# Changes to a helical minibinder against a weevil rhodanese domain

The target was a rhodanese domain-containing protein from Curculionidae. Every structure and binding outcome here was computed, and none was measured in an assay.

Target sequence: MYNFPNICTYIKSNNGNIVHMRFFSNTAEINYIVDFNEVKKLKNNKEAVLIDVRKPEELAEHGSIPGSINIPLDDIEKSLKDLSEKDFLKKYGIPKPTPDSPIIFSCMKGNRSTKAHTLAQTLGYKNAKNYTGGWTDWAEKNKK

Starting binder: SLLMKIKIIIVQKIYDKESNKADEEVDKLGLKQLKQKNKIDKLENLIKKGAGKNEKKYERQIKKAKRKLRKFERQEKQAYRRLDRIARRLMRLL

Co-folded model of the target and the binder:
């Protein structure tokens, strides 16, 4: 249940009802982690939707991974849970991902993308992956 | 109970605030780490191309950049440990 520093938990009441609480983990699950080479391959082959969960100001200041879609972390749950397919397409310019869609989340250093990945899994996006290296890893390696 | 639901809301708000602070700190440290990694790469490439009389100067600059990189990495670990301690304390209130 409790995992260092990975805290994502819930509490049972005495009568068996579940009271949900989300302590977002900063530690990514290894089975869902993708590295630079995997991101580059999937991006080049258009085999995955790459979602950058940084704020737009960060993309403007530091740059972005080519072909990525910007959905800030604060908007991820609402966008994937509540927006209709029509409204999602209108807002982000791509079709709304389905639960089977191969999604890769990215941010600056992996913390926000880990939170986004956890949210997506809770919503049923079973093929979501997490580029924990994020922009700093991309910027380091893509110049070589 | 209602009291327990109120406690959970308060605990969740406190944790979210501290987690966002840690995210910001780690992101800033990540950019500082990237800057040092780029500096090291540039200096190493200059040595590869033939630094001549500047080789020892570049080596000293690399050592300094590596020390800064290790410092930022330690600060990142400290930020994660601090958030973990906060989370553990918050869970004990429930």

The 94-residue binder lay against the target with two helices. The first ran from target Met21 and Phe23, past the basic Lys109, Arg112 and Lys115, to Glu140. The second reached target Phe4, Ile7, Lys109 and Asn111. The starting design served as the first lead. Below, changed residues always belong to the binder and their contact partners to the target.

## Mutant 1

The changes were glutamine 12 to arginine, aspartate 41 to tyrosine, glutamate 76 to glutamine and leucine 83 to lysine. The old residues had, respectively, hydrogen-bonded to the Arg22 backbone, paired with Lys144, paired with Lys109 and grazed Asn26.

The mutant was far less likely to bind, by the model, and had no reliable placement. Added positive charge probably suited this basic surface poorly.

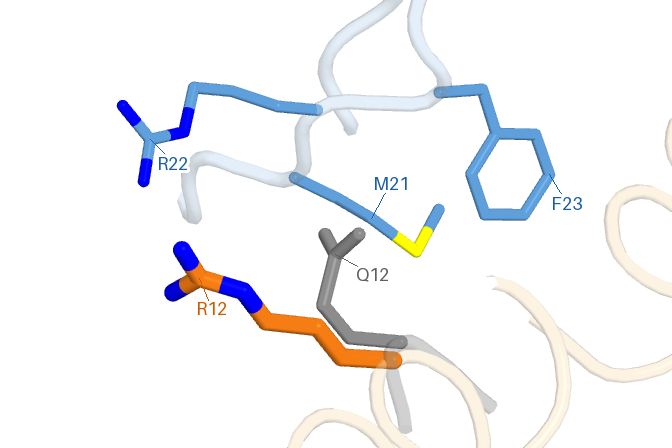
Glutamine 12 to arginine, overlaid on the earlier pose near target Met21, Arg22 and Phe23, with the old side chain gray, the new orange and target residues blue. These views use one predicted model apiece and draw its polar contacts as dashes; a bond that most other predictions lack is treated as absent in the text.

## Mutant 2

Valine 11 went to alanine, tyrosine 15 to glutamine, aspartate 16 to tryptophan and glutamate 76 to lysine. Val11 and Tyr15 had rested against Phe23, Asp16 had brushed Arg22, and Glu76 had paired with Lys109.

It badly underperformed in silico, with no dependable pose. Reduced nonpolar cover on Phe23 and repulsion from Lys109 were plausible causes.

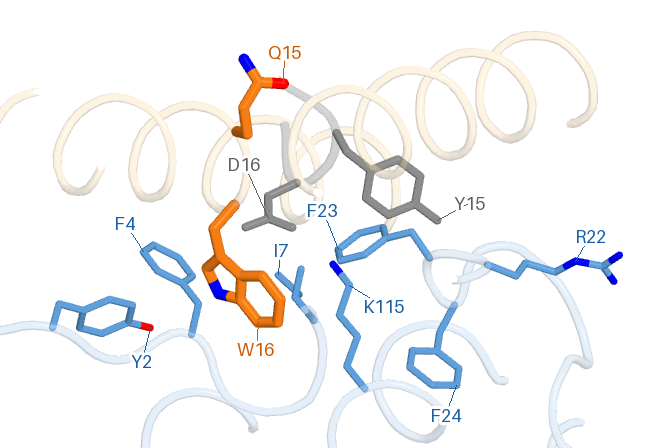
Aspartate 16 to tryptophan and tyrosine 15 to glutamine, near target Arg22, Phe23 and Phe24.

## Mutant 3

This mutant combined glutamine 12 to serine, aspartate 23 to glutamate, glycine 30 to serine and glutamate 76 to tyrosine. Gln12 had contacted Arg22, Gly30 had skirted Lys109 and Thr136, and the acids had paired with Lys115 and Lys109, respectively.

It was a much poorer predicted binder and could not be placed reliably. Position 23 stayed acidic, but tyrosine 76 could not form a salt bridge, which may have mattered.

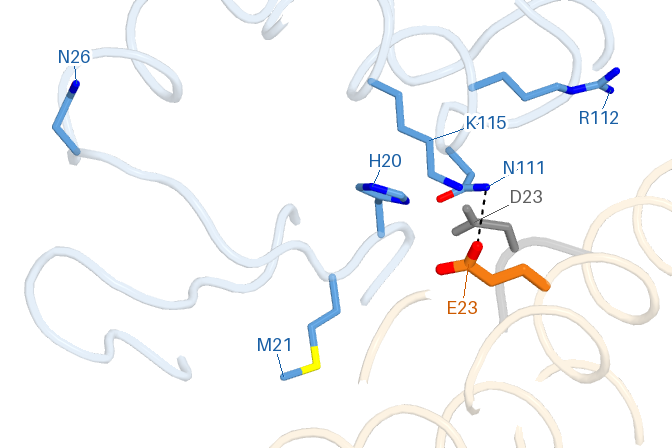
Aspartate 23 to glutamate, near target Asn111, Arg112 and Lys115.

## Mutant 4

Glutamine 12 changed to asparagine, aspartate 23 to glycine, leucine 31 to asparagine and glutamate 76 to serine. Leu31 had nestled against His62 and Met108, while the others had engaged Arg22, Lys115 and Lys109.

The set was computed to be strongly unfavorable, and its pose was uncertain. Losing acidic partners and a hydrophobic contact together probably left too little grip.

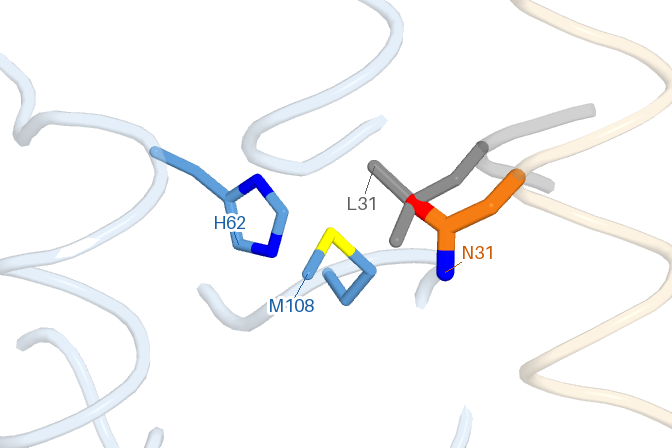
Leucine 31 to asparagine, overlaid on the earlier pose beside target His62 and Met108.

## Mutant 5

Tyrosine 15 went to methionine, aspartate 27 to glutamine, glycine 30 to tyrosine and leucine 83 to serine. Tyr15 had contacted Phe23 and Phe24, and Asp27 had paired with Arg112 beside Met108 and the like-charged Glu58. Gly30 and Leu83 had made only glancing contacts.

By the model, binding became far less likely, with no clear pose. Glutamine gave up the charge facing Arg112, and tyrosine 30 may have crowded Lys109 and Thr136.

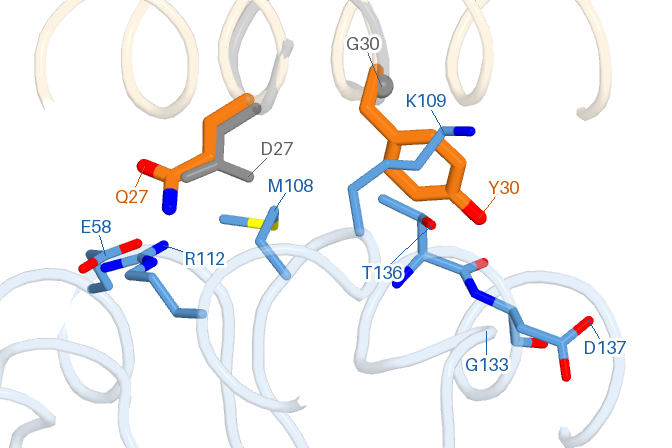
Aspartate 27 to glutamine and glycine 30 to tyrosine, overlaid on the earlier pose near target Lys109, Arg112 and Thr136.

## Mutant 6

The changes were glutamine 12 to aspartate, tyrosine 15 to phenylalanine, glutamine 33 to glutamate and asparagine 38 to arginine. Gln12 and Tyr15 had hydrogen-bonded to the backbone of Arg22 and Phe24, Gln33 had grazed Lys109, and Asn38 had lacked a partner.

It outperformed the starting design in silico and became the current lead. Glu33 formed a salt bridge with Lys109, Phe15 moved against Ile7, Arg38 brushed Ala139, and Asp12 held nothing consistently. The new charge pair may have outweighed the lost hydrogen bonds, though it was not tested alone.

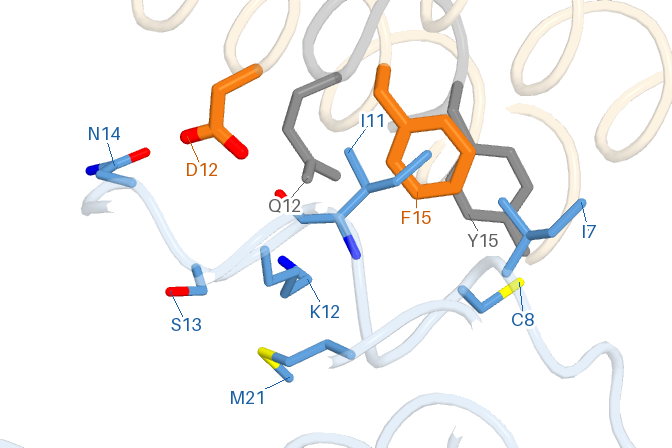
Tyrosine 15 to phenylalanine and glutamine 12 to aspartate, near target Ile7, Ile11 and Met21.

## Mutant 7

Isoleucine 8 went to methionine, phenylalanine 15 to tryptophan, glutamate 76 to tryptophan and leucine 83 to valine. In the current lead, Phe15 had touched Ile7 and Glu76 had paired with Lys109, while the other two had no regular partners.

A much poorer predicted binder resulted. The pose shifted, with Trp15 against Tyr10 and Trp76 against Lys109. Packing on that lysine apparently could not replace a salt bridge.

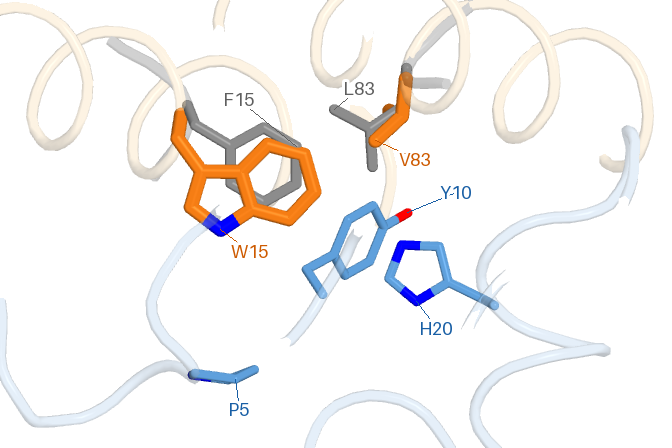
Phenylalanine 15 to tryptophan and leucine 83 to valine, near target Pro5, Tyr10 and His20, with the old binder overlaid on the new pose.

## Mutant 8

This mutant carried isoleucine 8 to glycine, aspartate 41 to asparagine, glutamate 76 to isoleucine and methionine 91 to lysine. The acids had paired with Lys143 and Lys109, Met91 had grazed Tyr10, and Ile8 had been unengaged.

It underperformed in silico. The binder moved, and Asn41 and Ile76 only brushed the lysines, suggesting that the lost charge pairs contributed.

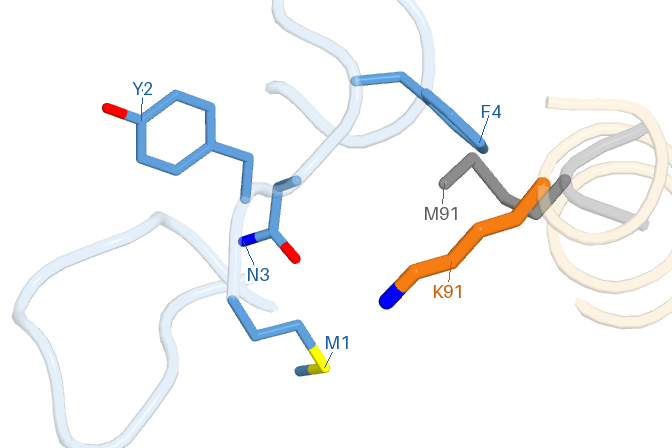
Methionine 91 to lysine, near target Tyr2 and Phe4, with the old binder overlaid on the new pose.

## Mutant 9

Aspartate 12 changed to glutamine, valine 26 to tryptophan, glutamate 33 to leucine and aspartate 41 to glutamate. Asp12 had been unengaged, Val26 and Glu33 had contacted Lys109, and Asp41 had paired with Lys143.

The combination was computed to be unfavorable. In a shifted pose, Gln12 reached Phe23, Trp26 met Val19 and Lys109, and Glu41 kept its pairing. These contacts apparently did not offset Leu33 leaving Lys109 and binder Tyr80 leaving Asn111.

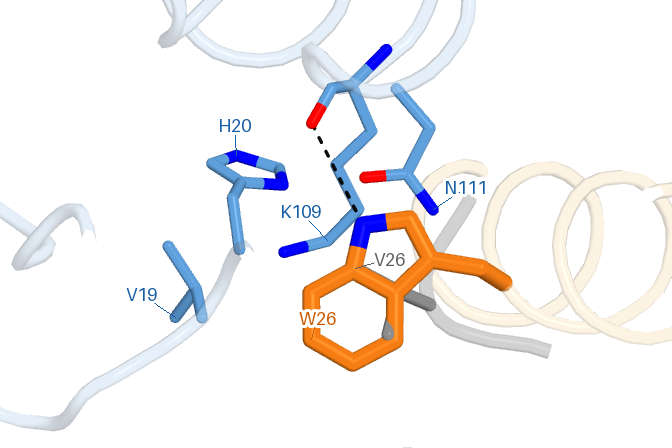
Valine 26 to tryptophan, near target Val19, Lys109 and Asn111.

## Mutant 10

Serine 19 went to glycine, aspartate 27 to proline, leucine 31 to phenylalanine and glutamate 33 to methionine. The old residues had engaged Lys115, Arg112, the His62–Met108 patch and Lys109, respectively.

The model found it far less likely to bind and gave no trustworthy pose. Besides removing partners for basic residues, glycine and proline probably destabilized the helix.

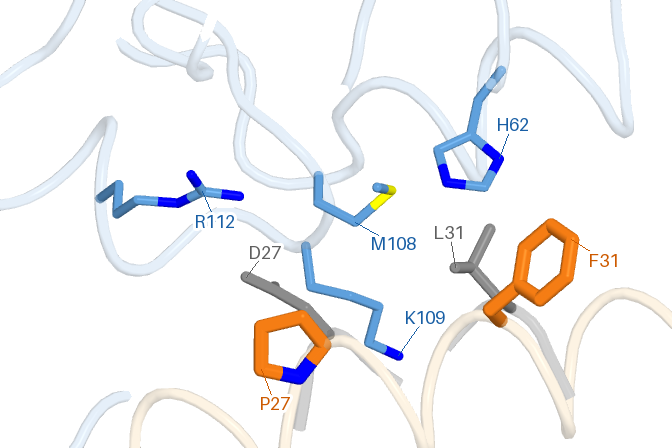
Aspartate 27 to proline and leucine 31 to phenylalanine, overlaid on the earlier pose near target His62, Met108 and Arg112.

## Mutant 11

The changes were isoleucine 8 to histidine, phenylalanine 15 to tryptophan, glycine 30 to tryptophan and arginine 38 to phenylalanine. Ile8 had been unengaged, Phe15 had touched Ile7, Gly30 had skirted Lys109 and Thr136, and Arg38 had brushed Ala139.

It underperformed severely in silico, without a settled placement. As with tyrosine earlier, a large ring at position 30 may not have fitted.

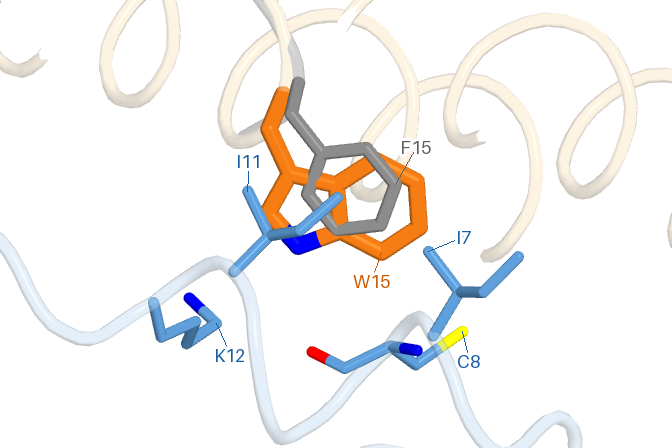
Phenylalanine 15 to tryptophan, overlaid on the earlier pose near target Ile7 and Ile11.

## Mutant 12

Aspartate 12 went to glutamine, phenylalanine 15 to tyrosine, alanine 22 to leucine and methionine 91 to glutamine. Phe15 had touched Ile7 and Met91 had grazed Tyr10, while Asp12 and Ala22 had lacked partners.

This was a better predicted binder and became the current lead, retaining Glu33 and Arg38. The pose shifted: Gln12 lay against Phe23, Tyr15 hydrogen-bonded to the Phe24 backbone, Leu22 brushed Asn26 and Asn111, and Gln91 met Ile7. Tyrosine's hydroxyl plausibly helped anchor the helix, although no change was isolated.

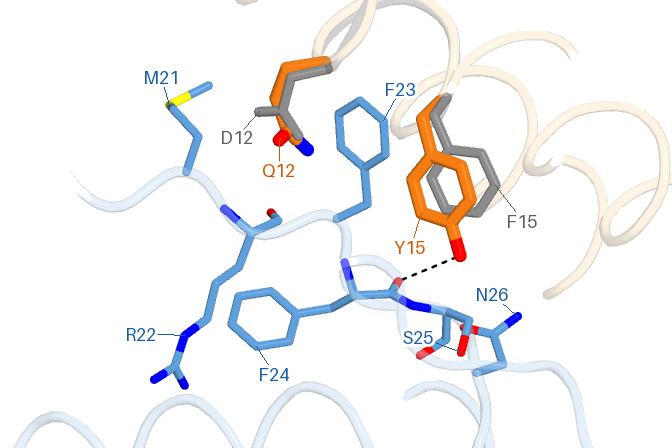
Phenylalanine 15 to tyrosine and aspartate 12 to glutamine, near target Phe23 and Phe24, with the old binder overlaid on the new pose.

## Mutant 13

Leucine 22 changed to isoleucine, leucine 31 to lysine, lysine 37 to arginine and alanine 79 to leucine. Leu22 had brushed Asn26 and Asn111, Leu31 had covered His62 and Met108, Lys37 had paired with Glu140, and Ala79 had been unengaged.

These changes were computed to be highly unfavorable, leaving the pose unresolved. Charge at the hydrophobic position 31 was the likeliest problem, since the other swaps were milder.

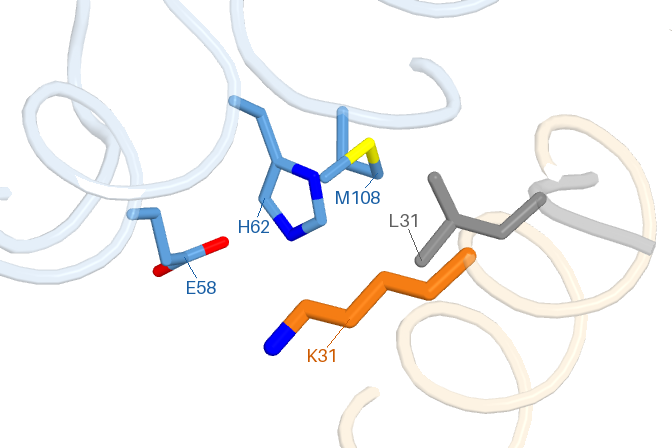
Leucine 31 to lysine, near target Glu58, His62 and Met108.

## Mutant 14

This mutant combined glycine 30 to alanine, tyrosine 80 to lysine, leucine 83 to phenylalanine and aspartate 84 to glutamate. Gly30 had skirted Lys109 and Thr136, Tyr80 had held Tyr2 and Asn111, and the last two had touched Phe4.

It performed about equally in silico, so the current lead stayed. Ala30 fitted against Lys109 and Thr136, Phe83 met Asn26 and Glu84 kept Phe4, but Lys80 only grazed Asn111. Gains and losses may have cancelled.

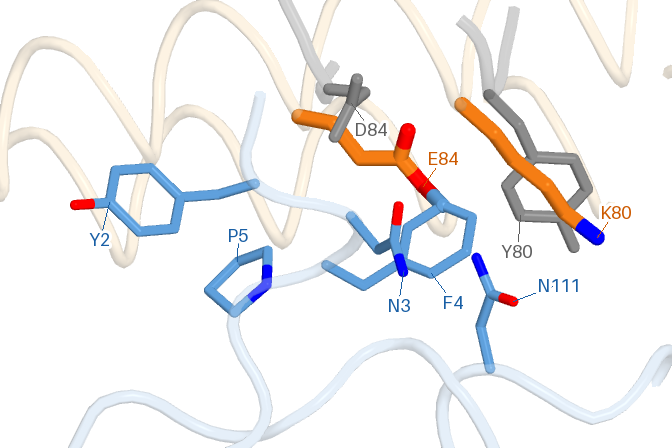
Tyrosine 80 to lysine and aspartate 84 to glutamate, near target Tyr2, Phe4 and Asn111.

## Mutant 15

Serine 19 went to aspartate, leucine 31 to proline, alanine 79 to proline and tyrosine 80 to arginine. Ser19 had hydrogen-bonded to Asn26 and Lys115, Leu31 had covered His62 and Met108, Ala79 had been unengaged, and Tyr80 had held Tyr2 and Asn111.

Binding was far less likely, by the model. In a shifted pose, Asp19 paired with Arg22 and Lys115, Pro31 stayed on its patch, and Arg80 met Phe24. A proline in each helix probably cost more than the new salt bridges supplied.

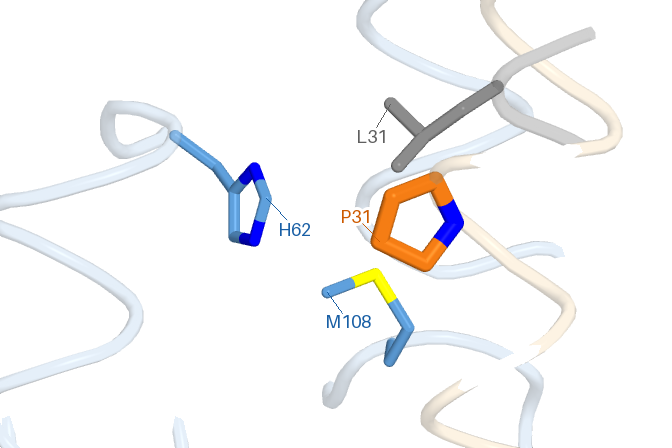
Leucine 31 to proline, beside target His62 and Met108.

## Mutant 16

The changes were glutamine 12 to tyrosine, serine 19 to glycine, leucine 22 to tyrosine and aspartate 23 to asparagine. Gln12 had touched Phe23, Leu22 had brushed Asn26 and Asn111, and Ser19 and Asp23 had both held Lys115.

It was a poorer predicted binder. The pose moved, Tyr12 kept Phe23, Gly19 and Tyr22 lacked partners, and Asn23 turned to Asn111. Binder Asp16 picked up Lys115, but apparently did not replace the original polar network.

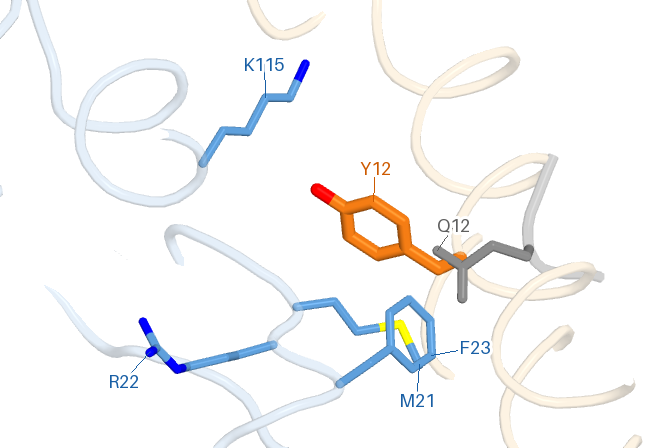
Glutamine 12 to tyrosine, near target Arg22 and Phe23.

## Mutant 17

Glutamate 33 changed to glutamine, leucine 34 to asparagine, leucine 83 to threonine and aspartate 84 to phenylalanine. Glu33 had paired with Lys109, Leu34 had rested against Ala139 and Glu140, and the others had touched Phe4.

The mutant underperformed by a wide margin in silico. Gln33 only grazed Lys109, Asn34 hydrogen-bonded to the Thr136 backbone, Thr83 lost contact, and Phe84 stayed on Phe4 and Pro5. The lost salt bridge and leucine packing probably both counted.

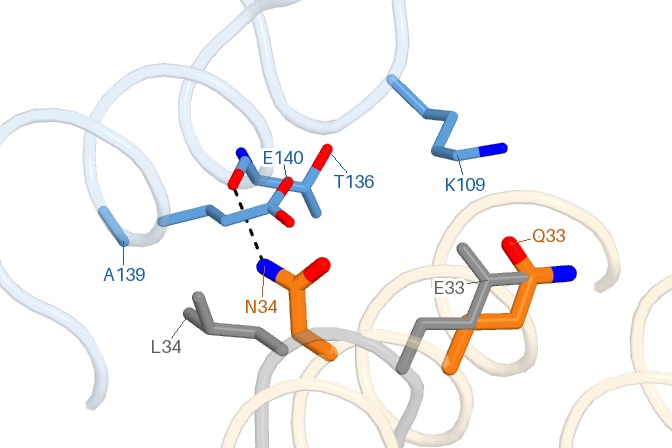
Leucine 34 to asparagine and glutamate 33 to glutamine, near target Lys109, Thr136 and Ala139.

## Mutant 18

Isoleucine 8 went to leucine, leucine 22 to lysine, leucine 34 to arginine and leucine 83 to phenylalanine. Ile8 had touched Ile11 and Met21, Leu22 had brushed Asn26 and Asn111, Leu34 had met Ala139 and Glu140, and Leu83 had touched Phe4.

The result was computed to be very unfavorable. Leu8 kept Met21, Phe83 kept Phe4 and Lys22 grazed it, but Arg34 found no partner and binder Lys37 lost Glu140. Leucine 34 may have been securing that end of the interface.

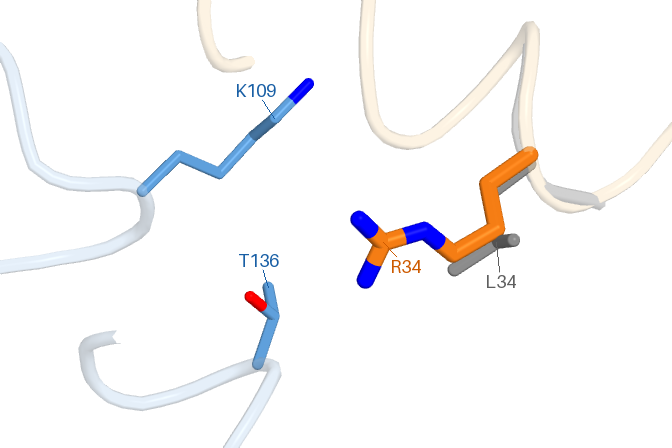
Leucine 34 to arginine, near target Lys109 and Thr136, with the old binder overlaid on the new pose.

## Mutant 19

This mutant carried aspartate 27 to glutamate, leucine 31 to arginine, leucine 83 to valine and leucine 94 to arginine. Asp27 had paired with Arg112, Leu31 had covered His62 and Met108, Leu83 had touched Phe4, and Leu94 had been unengaged.

It was a far poorer predicted binder, with no credible pose. Arginine probably suited the hydrophobic patch badly, and the longer acid may have approached Glu58 too closely.

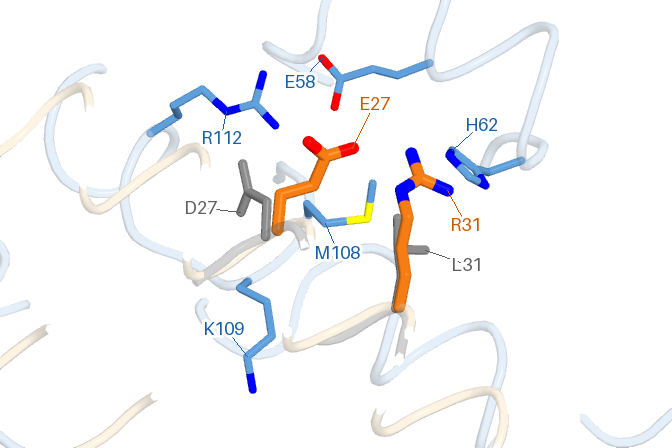
Aspartate 27 to glutamate and leucine 31 to arginine, overlaid on the earlier pose near target Glu58, Met108 and Arg112.

## The final design and the target's preferences

Mutant 12 was the best overall, a far better predicted binder than the start, with a confidently modelled interface. Its net changes were alanine 22 to leucine, glutamine 33 to glutamate, asparagine 38 to arginine and methionine 91 to glutamine.

Final binder: SLLMKIKIIIVQKIYDKESNKLDEEVDKLGLKELKQKRKIDKLENLIKKGAGKNEKKYERQIKKAKRKLRKFERQEKQAYRRLDRIARRLQRLL

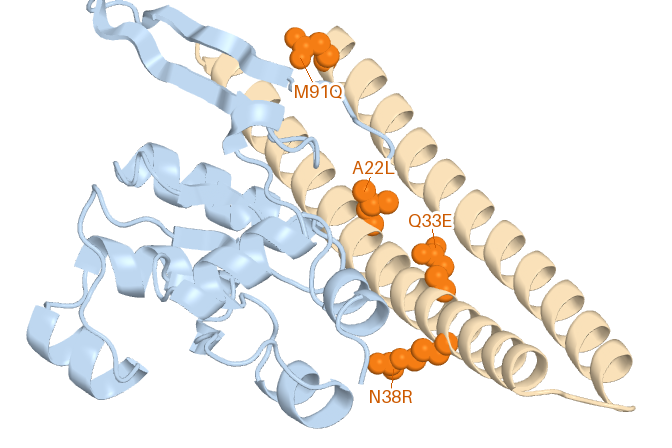
The final complex, with the target pale blue, the binder pale orange and side chains that differ from the start as orange spheres.

Because changes always came in groups, preferences at single positions remained inferences. The predictions favored acids facing the target's basic residues: binder Asp23 for Lys115, Asp27 for Arg112, and Glu33 and Glu76 for Lys109, with binder Ser19 also hydrogen-bonding to Lys115. They favored leucine at binder position 31 against His62 and Met108, and at 34 against Ala139, beside the salt bridge from binder Lys37 to Glu140. At the other end, the favored design had binder Ile8, Val11 and Gln12 covering Met21 and Phe23, and Tyr15 bonding to the Phe24 backbone.

The predictions disfavored mutants that removed those acids, replaced either leucine with a polar or charged residue, or put proline in a helix. Position 30 appeared to accept glycine or alanine, but not a large ring.